Engineer: The target is a putative pre-16S rRNA nuclease from the Parcubacteria group.

Target sequence: MKKLLGIDYGTVKIGLAIADDQMKMAVPYKIIKEADLQQQLVLIKKIIDSEDINEIVVGLPKKLNNDATEQTAITERFIETLKSFDLPVYDADERLTSQAAQQQGIVEDDAVAAMYILQSYLDRHYV

Starting nanobody sequence: EVQLVESGGGVVQPGGSLRLSCAASGFTVGNNNMYWYRQAAGIERELIASISTGGTILYVDSVKGRFTISRDNSENTMYLQMNSLRAEDTGLYYCAALVLRGGPWRLYWGQGTLVTVSS

Predicted starting complex, target first:
């Protein structure tokens, strides 16, 4: 059984979701409110260990524009730092689906956003 | 109007049991994903259990084997049976529901019920 962590990364607030590959259903887990990258990594590592997380999925915008390019670069740097955890880390396309509806500002819960990111990944890769 | 009301919290000794209830109004518990969260002092609330519309259940590792989530659609109520309680289970317990209201899904919360595990 694999357990997955979905991440909606922000520099101050990080939304987290979890799933397992048998249930194939993502659930909103927690919001981390932390601006310091090293402390963000410490808190995420604690969750990985306590929940036996085997795989990480991070939402990554794929479309090119000025705002998405800046957030893309920030998120890509975060993904690189996560690789120190010696776990598979994948990005997930934030385009089209429930994720696009979230980006319109109607859903304000970052853990729910992480849930949609992880659910989209599960739907494409864990049939 | 969506409302969630938790009840059943209290003080219990380690090893004891409690059953929490989450009475819902404004939506049907069987048609929406439902969650239990826990908030210990000084930390952000975190998920402990969920039940989906299809009856799929997920527990976080810290409660797996000790807690049981369920629902009763005829009473429009979700439950959390908590067994083998430990001091670290102390906290405010919230129920939540993911409900669609004219747009993207929105998470609705109860007010919480306090569980204290102490000897």

All structures and binding outcomes here are computed predictions, not measurements.

The first step puts phenylalanine in place of Leu98 and glutamine in place of Pro104, both in the binder's CDR3. What happens?

Analyst: Predicted binding is greatly reduced. Leu98 rests against target Val112 and Met115, and Pro104 against target Ile106 and Val107. Added bulk or polarity may disturb these hydrophobic contacts, but the variant cannot be placed reliably. The starting design remains the parent sequence.

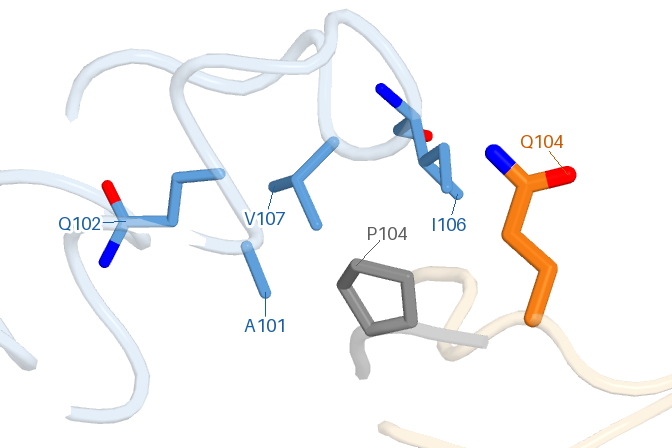
Glutamine in place of Pro104, overlaid on the parent's pose near target Ile106 and Val107, with the old side chain gray, the new orange and target residues blue. Only one of the repeated predictions is pictured each time, with dashes for its possible hydrogen bonds; only those that persist from model to model count as bonds in the text.

Engineer: What about methionine in place of Tyr35 in CDR1, with tyrosine in place of Trp105 in CDR3?

Analyst: That is a predicted gain, and both replacements enter the parent sequence. Met35 gives up tyrosine's packing against target Val27 and Pro28. Tyr105 makes a backbone hydrogen bond with target Tyr116, where tryptophan both packed and hydrogen bonded. Binder Glu44 gains a salt bridge to target Lys33, and binder Tyr37 and Pro104 add packing, though binder Glu46 loses its hydrogen bond to target Tyr29. The benefit may come from this wider adjustment.

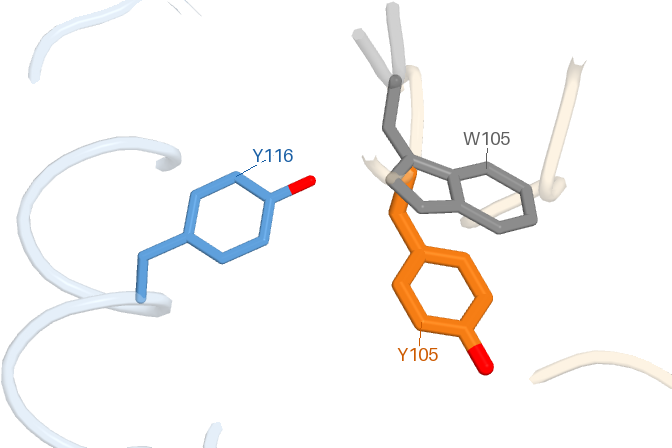
Tyrosine in place of Trp105, beside target Tyr116.

Engineer: And tyrosine in place of Thr56 in CDR2, plus tryptophan in place of Leu107 in CDR3?

Analyst: The pair is predicted to be very damaging. Thr56 touches target Met23, and Leu107 touches target Val112. Large rings may not fit there, although no dependable pose is available to show it.

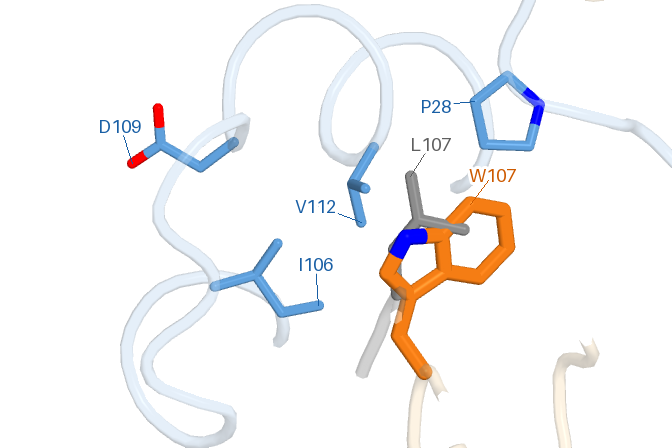
Tryptophan in place of Leu107, near target Pro28, Asp109 and Val112.

Engineer: How does arginine in place of Pro104 fare with tryptophan in place of Tyr105?

Analyst: It is a poorer predicted binder. The parent's proline contacts target Ala101, Gln104, Ile106 and Tyr116, while arginine here keeps only Gln104. Tryptophan lies against target Tyr116 without the backbone hydrogen bond. Either loss could matter.

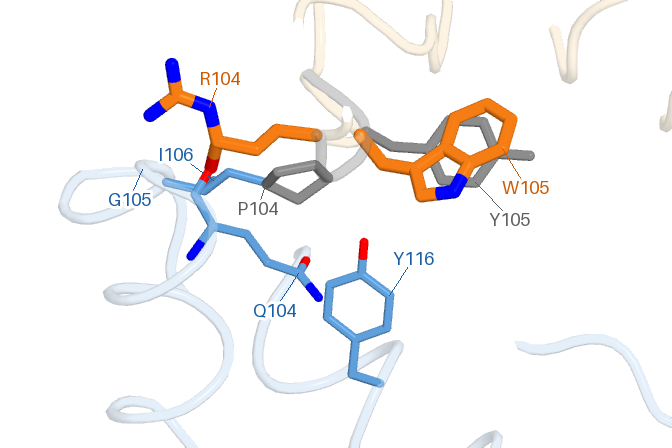
Arginine in place of Pro104 and tryptophan in place of Tyr105, with the parent overlaid on the new pose near target Gln104, Ile106 and Tyr116.

Engineer: Next is valine in place of Asn33 in CDR1, with glycine in place of Leu58 in CDR2.

Analyst: Predicted binding is reduced. Valine preserves asparagine's contact with target Met25, but glycine has no side chain to replace leucine against target Ile18, Ala19 and Met23. The binder shifts, and its Asp61 loses a salt bridge to target Lys3, suggesting that position 58 helps seat it.

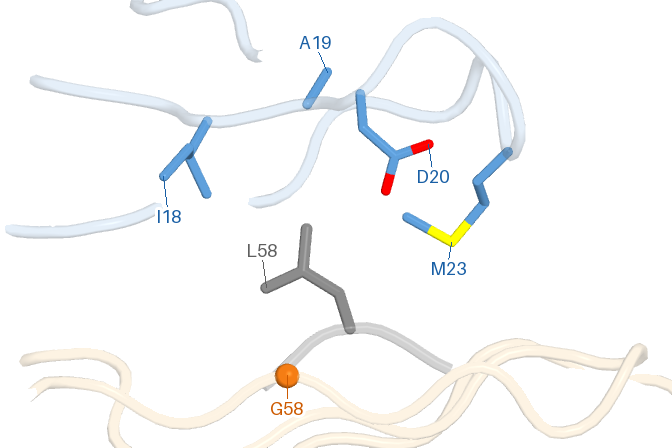
Glycine in place of Leu58, near target Ile18, Ala19 and Met23.

Engineer: What of glutamine in place of Leu58 and leucine in place of Pro104?

Analyst: This step is a predicted loss. Glutamine trades hydrophobic packing for a hydrogen bond to target Asp20, perhaps a poor exchange. Leu104 retains target Gln104 and Ile106 but misses Ala101 and Tyr116.

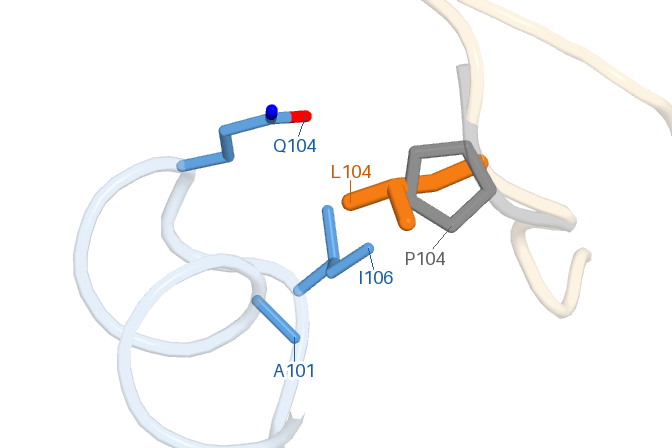
Leucine in place of Pro104, with the parent overlaid on the new pose near target Ala101, Gln104 and Ile106.

Engineer: And valine in place of Leu58, with leucine in place of Gly102 in CDR3?

Analyst: Predicted binding is sharply reduced. Valine seems too short for the patch around target Ile18. Gly102 only grazes target Gln104, and leucine there finds no lasting contact. Binder Pro104 also loses target Ile106.

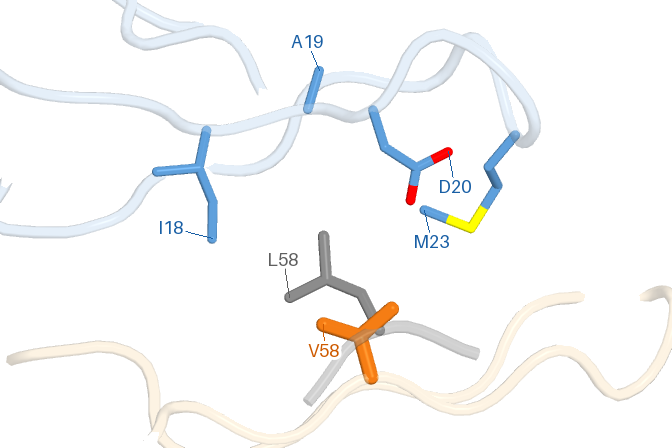
Valine in place of Leu58, near target Ile18, Ala19 and Met23.

Engineer: Suppose tyrosine returns in place of Met35, alongside leucine in place of Pro104.

Analyst: That makes a much poorer predicted binder. Tyr35 regains target Val27 and Pro28, but Leu104 keeps only target Gln104 among proline's partners, and binder Leu58 loses target Ala19. The restored packing apparently does not compensate.

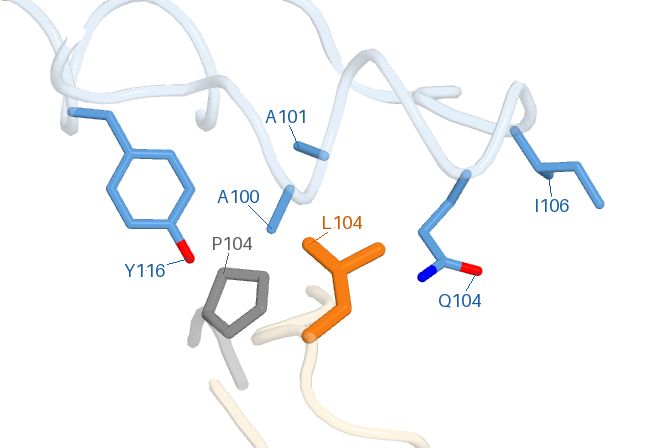
Leucine in place of Pro104, near target Gln104, Ile106 and Tyr116.

Engineer: What follows from leucine in place of Arg106 and glycine in place of Leu107, both in CDR3?

Analyst: A large predicted loss. In the parent sequence, these residues lie against target Ile106 and Val112, respectively. Glycine removes a hydrophobic side chain and may loosen the loop, but the variant's placement is too uncertain to assign a cause.

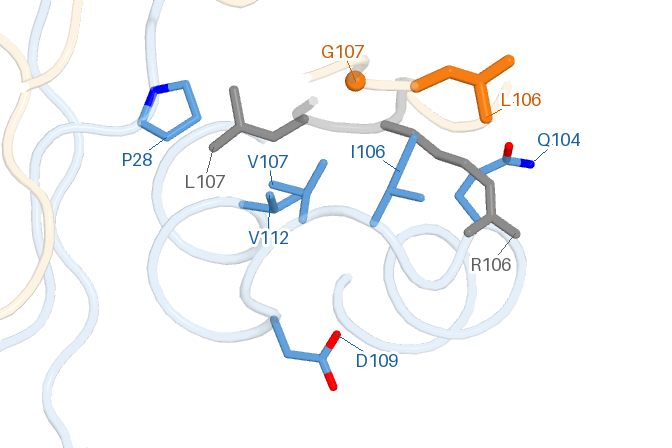
Leucine in place of Arg106 and glycine in place of Leu107, near target Ile106 and Val112.

Engineer: How about aspartate in place of Asn33 and lysine in place of Leu58?

Analyst: Together they are predicted to be severely damaging. Both bring charge to nonpolar contacts, position 33 at target Met25 and position 58 around target Ile18 and Met23. Burying charge is a plausible cost, though no trustworthy pose emerges.

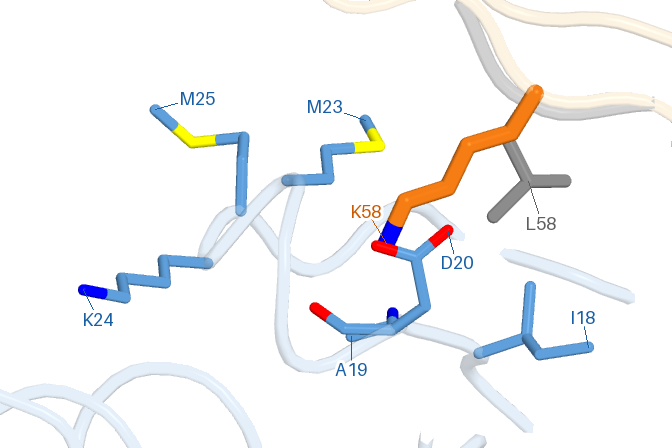
Lysine in place of Leu58, overlaid on the parent's pose near target Ile18, Asp20 and Met23.

Engineer: And isoleucine in place of Pro104, with tryptophan in place of Tyr105?

Analyst: Predicted binding is reduced. Tryptophan keeps the backbone hydrogen bond to target Tyr116 this time. Isoleucine touches target Ala100 and Ala101 but lacks proline's contacts with target Gln104, Ile106 and Tyr116, which may explain the decline.

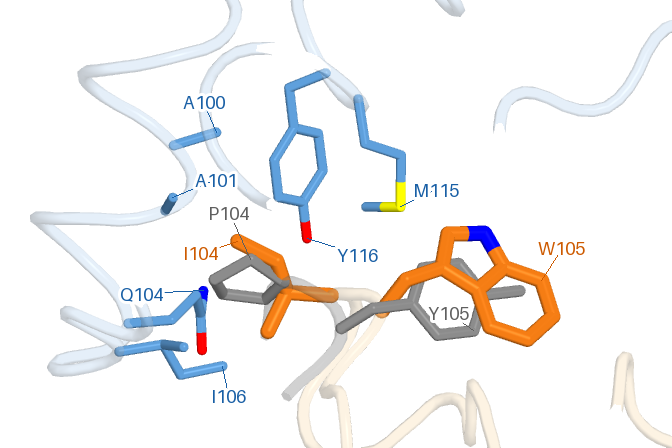
Isoleucine in place of Pro104 and tryptophan in place of Tyr105, near target Ala100, Ala101 and Tyr116.

Engineer: The next step has methionine in place of Leu98 and serine in place of Pro104.

Analyst: It is a poorer predicted binder. Methionine meets target Met115 as leucine does, while serine retains only target Gln104. A small polar residue probably supplies less packing and rigidity than proline's ring.

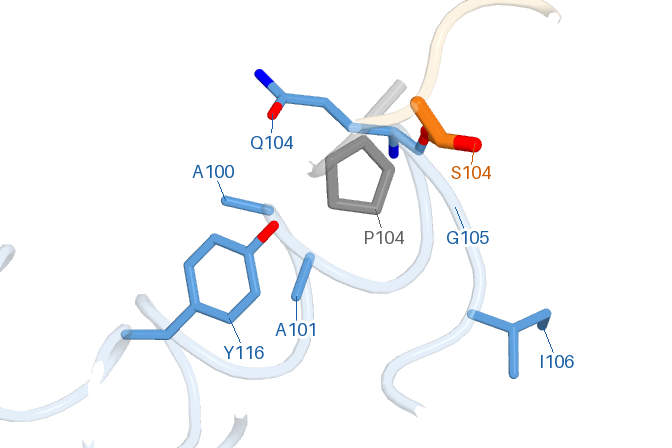
Serine in place of Pro104, near target Gln104, Ile106 and Tyr116.

Engineer: What if aspartate in place of Asn33 accompanies tryptophan in place of Tyr105?

Analyst: The predicted loss is large. Aspartate still touches target Met25, putting charge beside a nonpolar side chain. Tryptophan contacts target Tyr116 without the backbone hydrogen bond, and binder Pro104 loses that tyrosine. The replacements' separate shares are unclear.

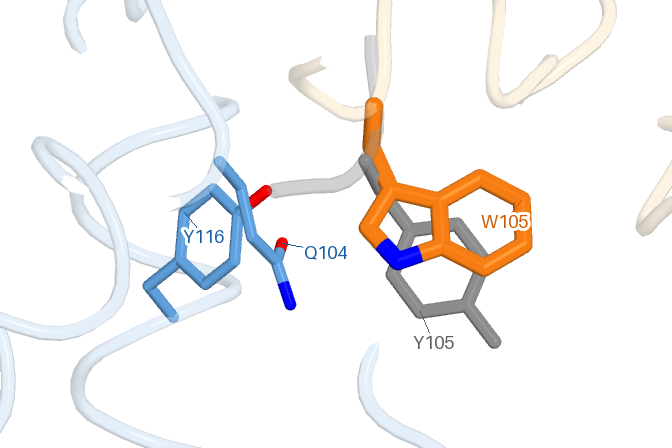
Tryptophan in place of Tyr105, near target Gln104 and Tyr116.

Engineer: And phenylalanine in place of Leu58, with arginine in place of Pro104?

Analyst: Predicted binding is improved, and both join the parent sequence. Phenylalanine loses target Ala19 but keeps Ile18 and Met23, suitable partners for a nonpolar ring. Arginine preserves proline's packing against target Ile106 and Tyr116 and adds a salt bridge to target Glu108. Binder Ser52 and Leu98 pick up target Met25 and Pro28, respectively. Arginine makes no such bridge in the earlier variant with Leu58 and Trp105, so its value seems to depend on context, and neither replacement earns sole credit.

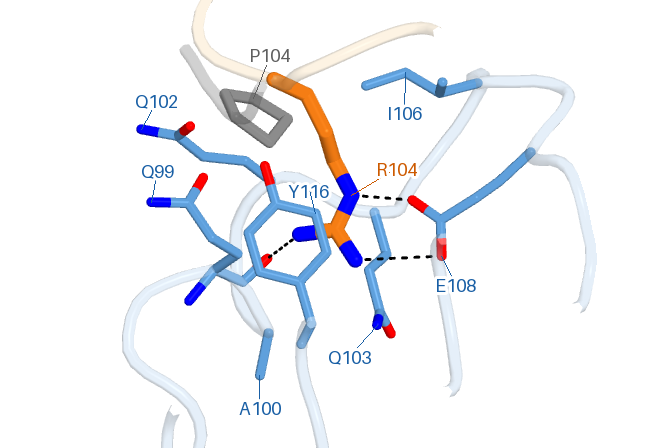
Arginine in place of Pro104, near target Ile106, Glu108 and Tyr116.

Engineer: What about tryptophan in place of Phe58 and lysine in place of Arg106?

Analyst: That is predicted to be strongly damaging. Tryptophan keeps target Ile18 but exchanges Met23 for Tyr29, while neither residue at binder position 106 makes a stable contact. Binder Ser52 and Leu98 lose their added packing, and binder Asp61 its salt bridge. The larger ring may unsettle the fit.

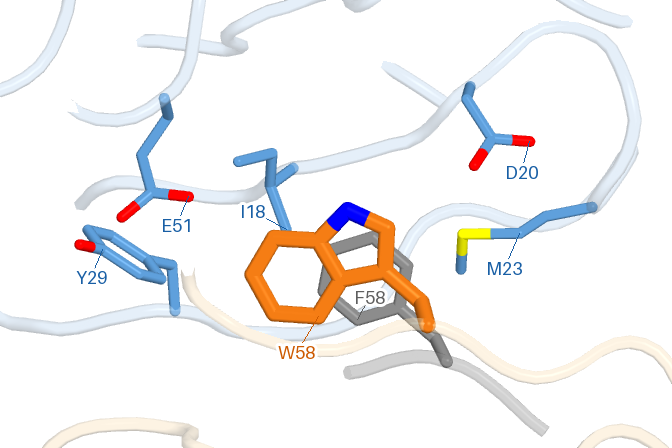
Tryptophan in place of Phe58, near target Ile18, Met23 and Tyr29.

Engineer: Which design is best overall?

Analyst: The one carrying Met35, Phe58, Arg104 and Tyr105. It is a far better predicted binder than the start, with a confidently modelled interface.

Final sequence: EVQLVESGGGVVQPGGSLRLSCAASGFTVGNNNMMWYRQAAGIERELIASISTGGTIFYVDSVKGRFTISRDNSENTMYLQMNSLRAEDTGLYYCAALVLRGGRYRLYWGQGTLVTVSS

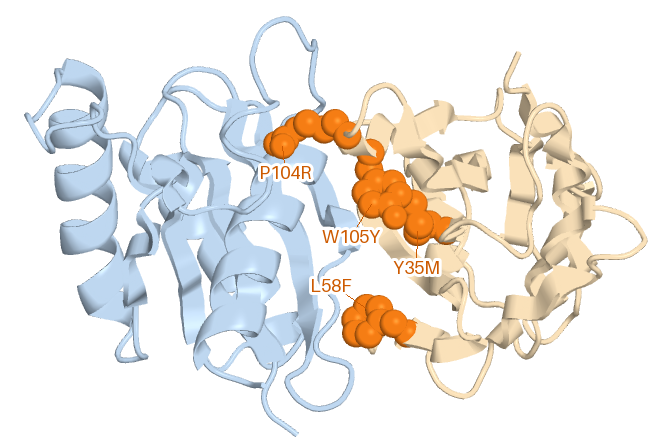
The final complex, with the target pale blue, the binder pale orange and side chains that differ from the start as orange spheres.

Engineer: So what does this target want from a binder?

Analyst: The predictions favor phenylalanine or leucine at binder position 58, against target Ile18 and Met23. At 104 they favor packing against target Ile106 and Tyr116, from proline or, alongside Phe58, an arginine that also reaches target Glu108. Tyr105, favored together with Met35, hydrogen bonds with target Tyr116, while leucines at 98 and 107 cover target Met115 and Val112.

The binder's framework also carries the modelled interface, though these positions are never varied: Tyr37 and Leu47 hydrogen bond to the target's backbone at Pro28 and Tyr29, and acidic residues at 44, 46 and 61 pair with target lysines.

Because the replacements come in pairs, individual warnings are inferences. The predictions disfavor small, polar, charged or oversized residues at 58, aspartate at 33, glycine or tryptophan at 107, and tryptophan at 105.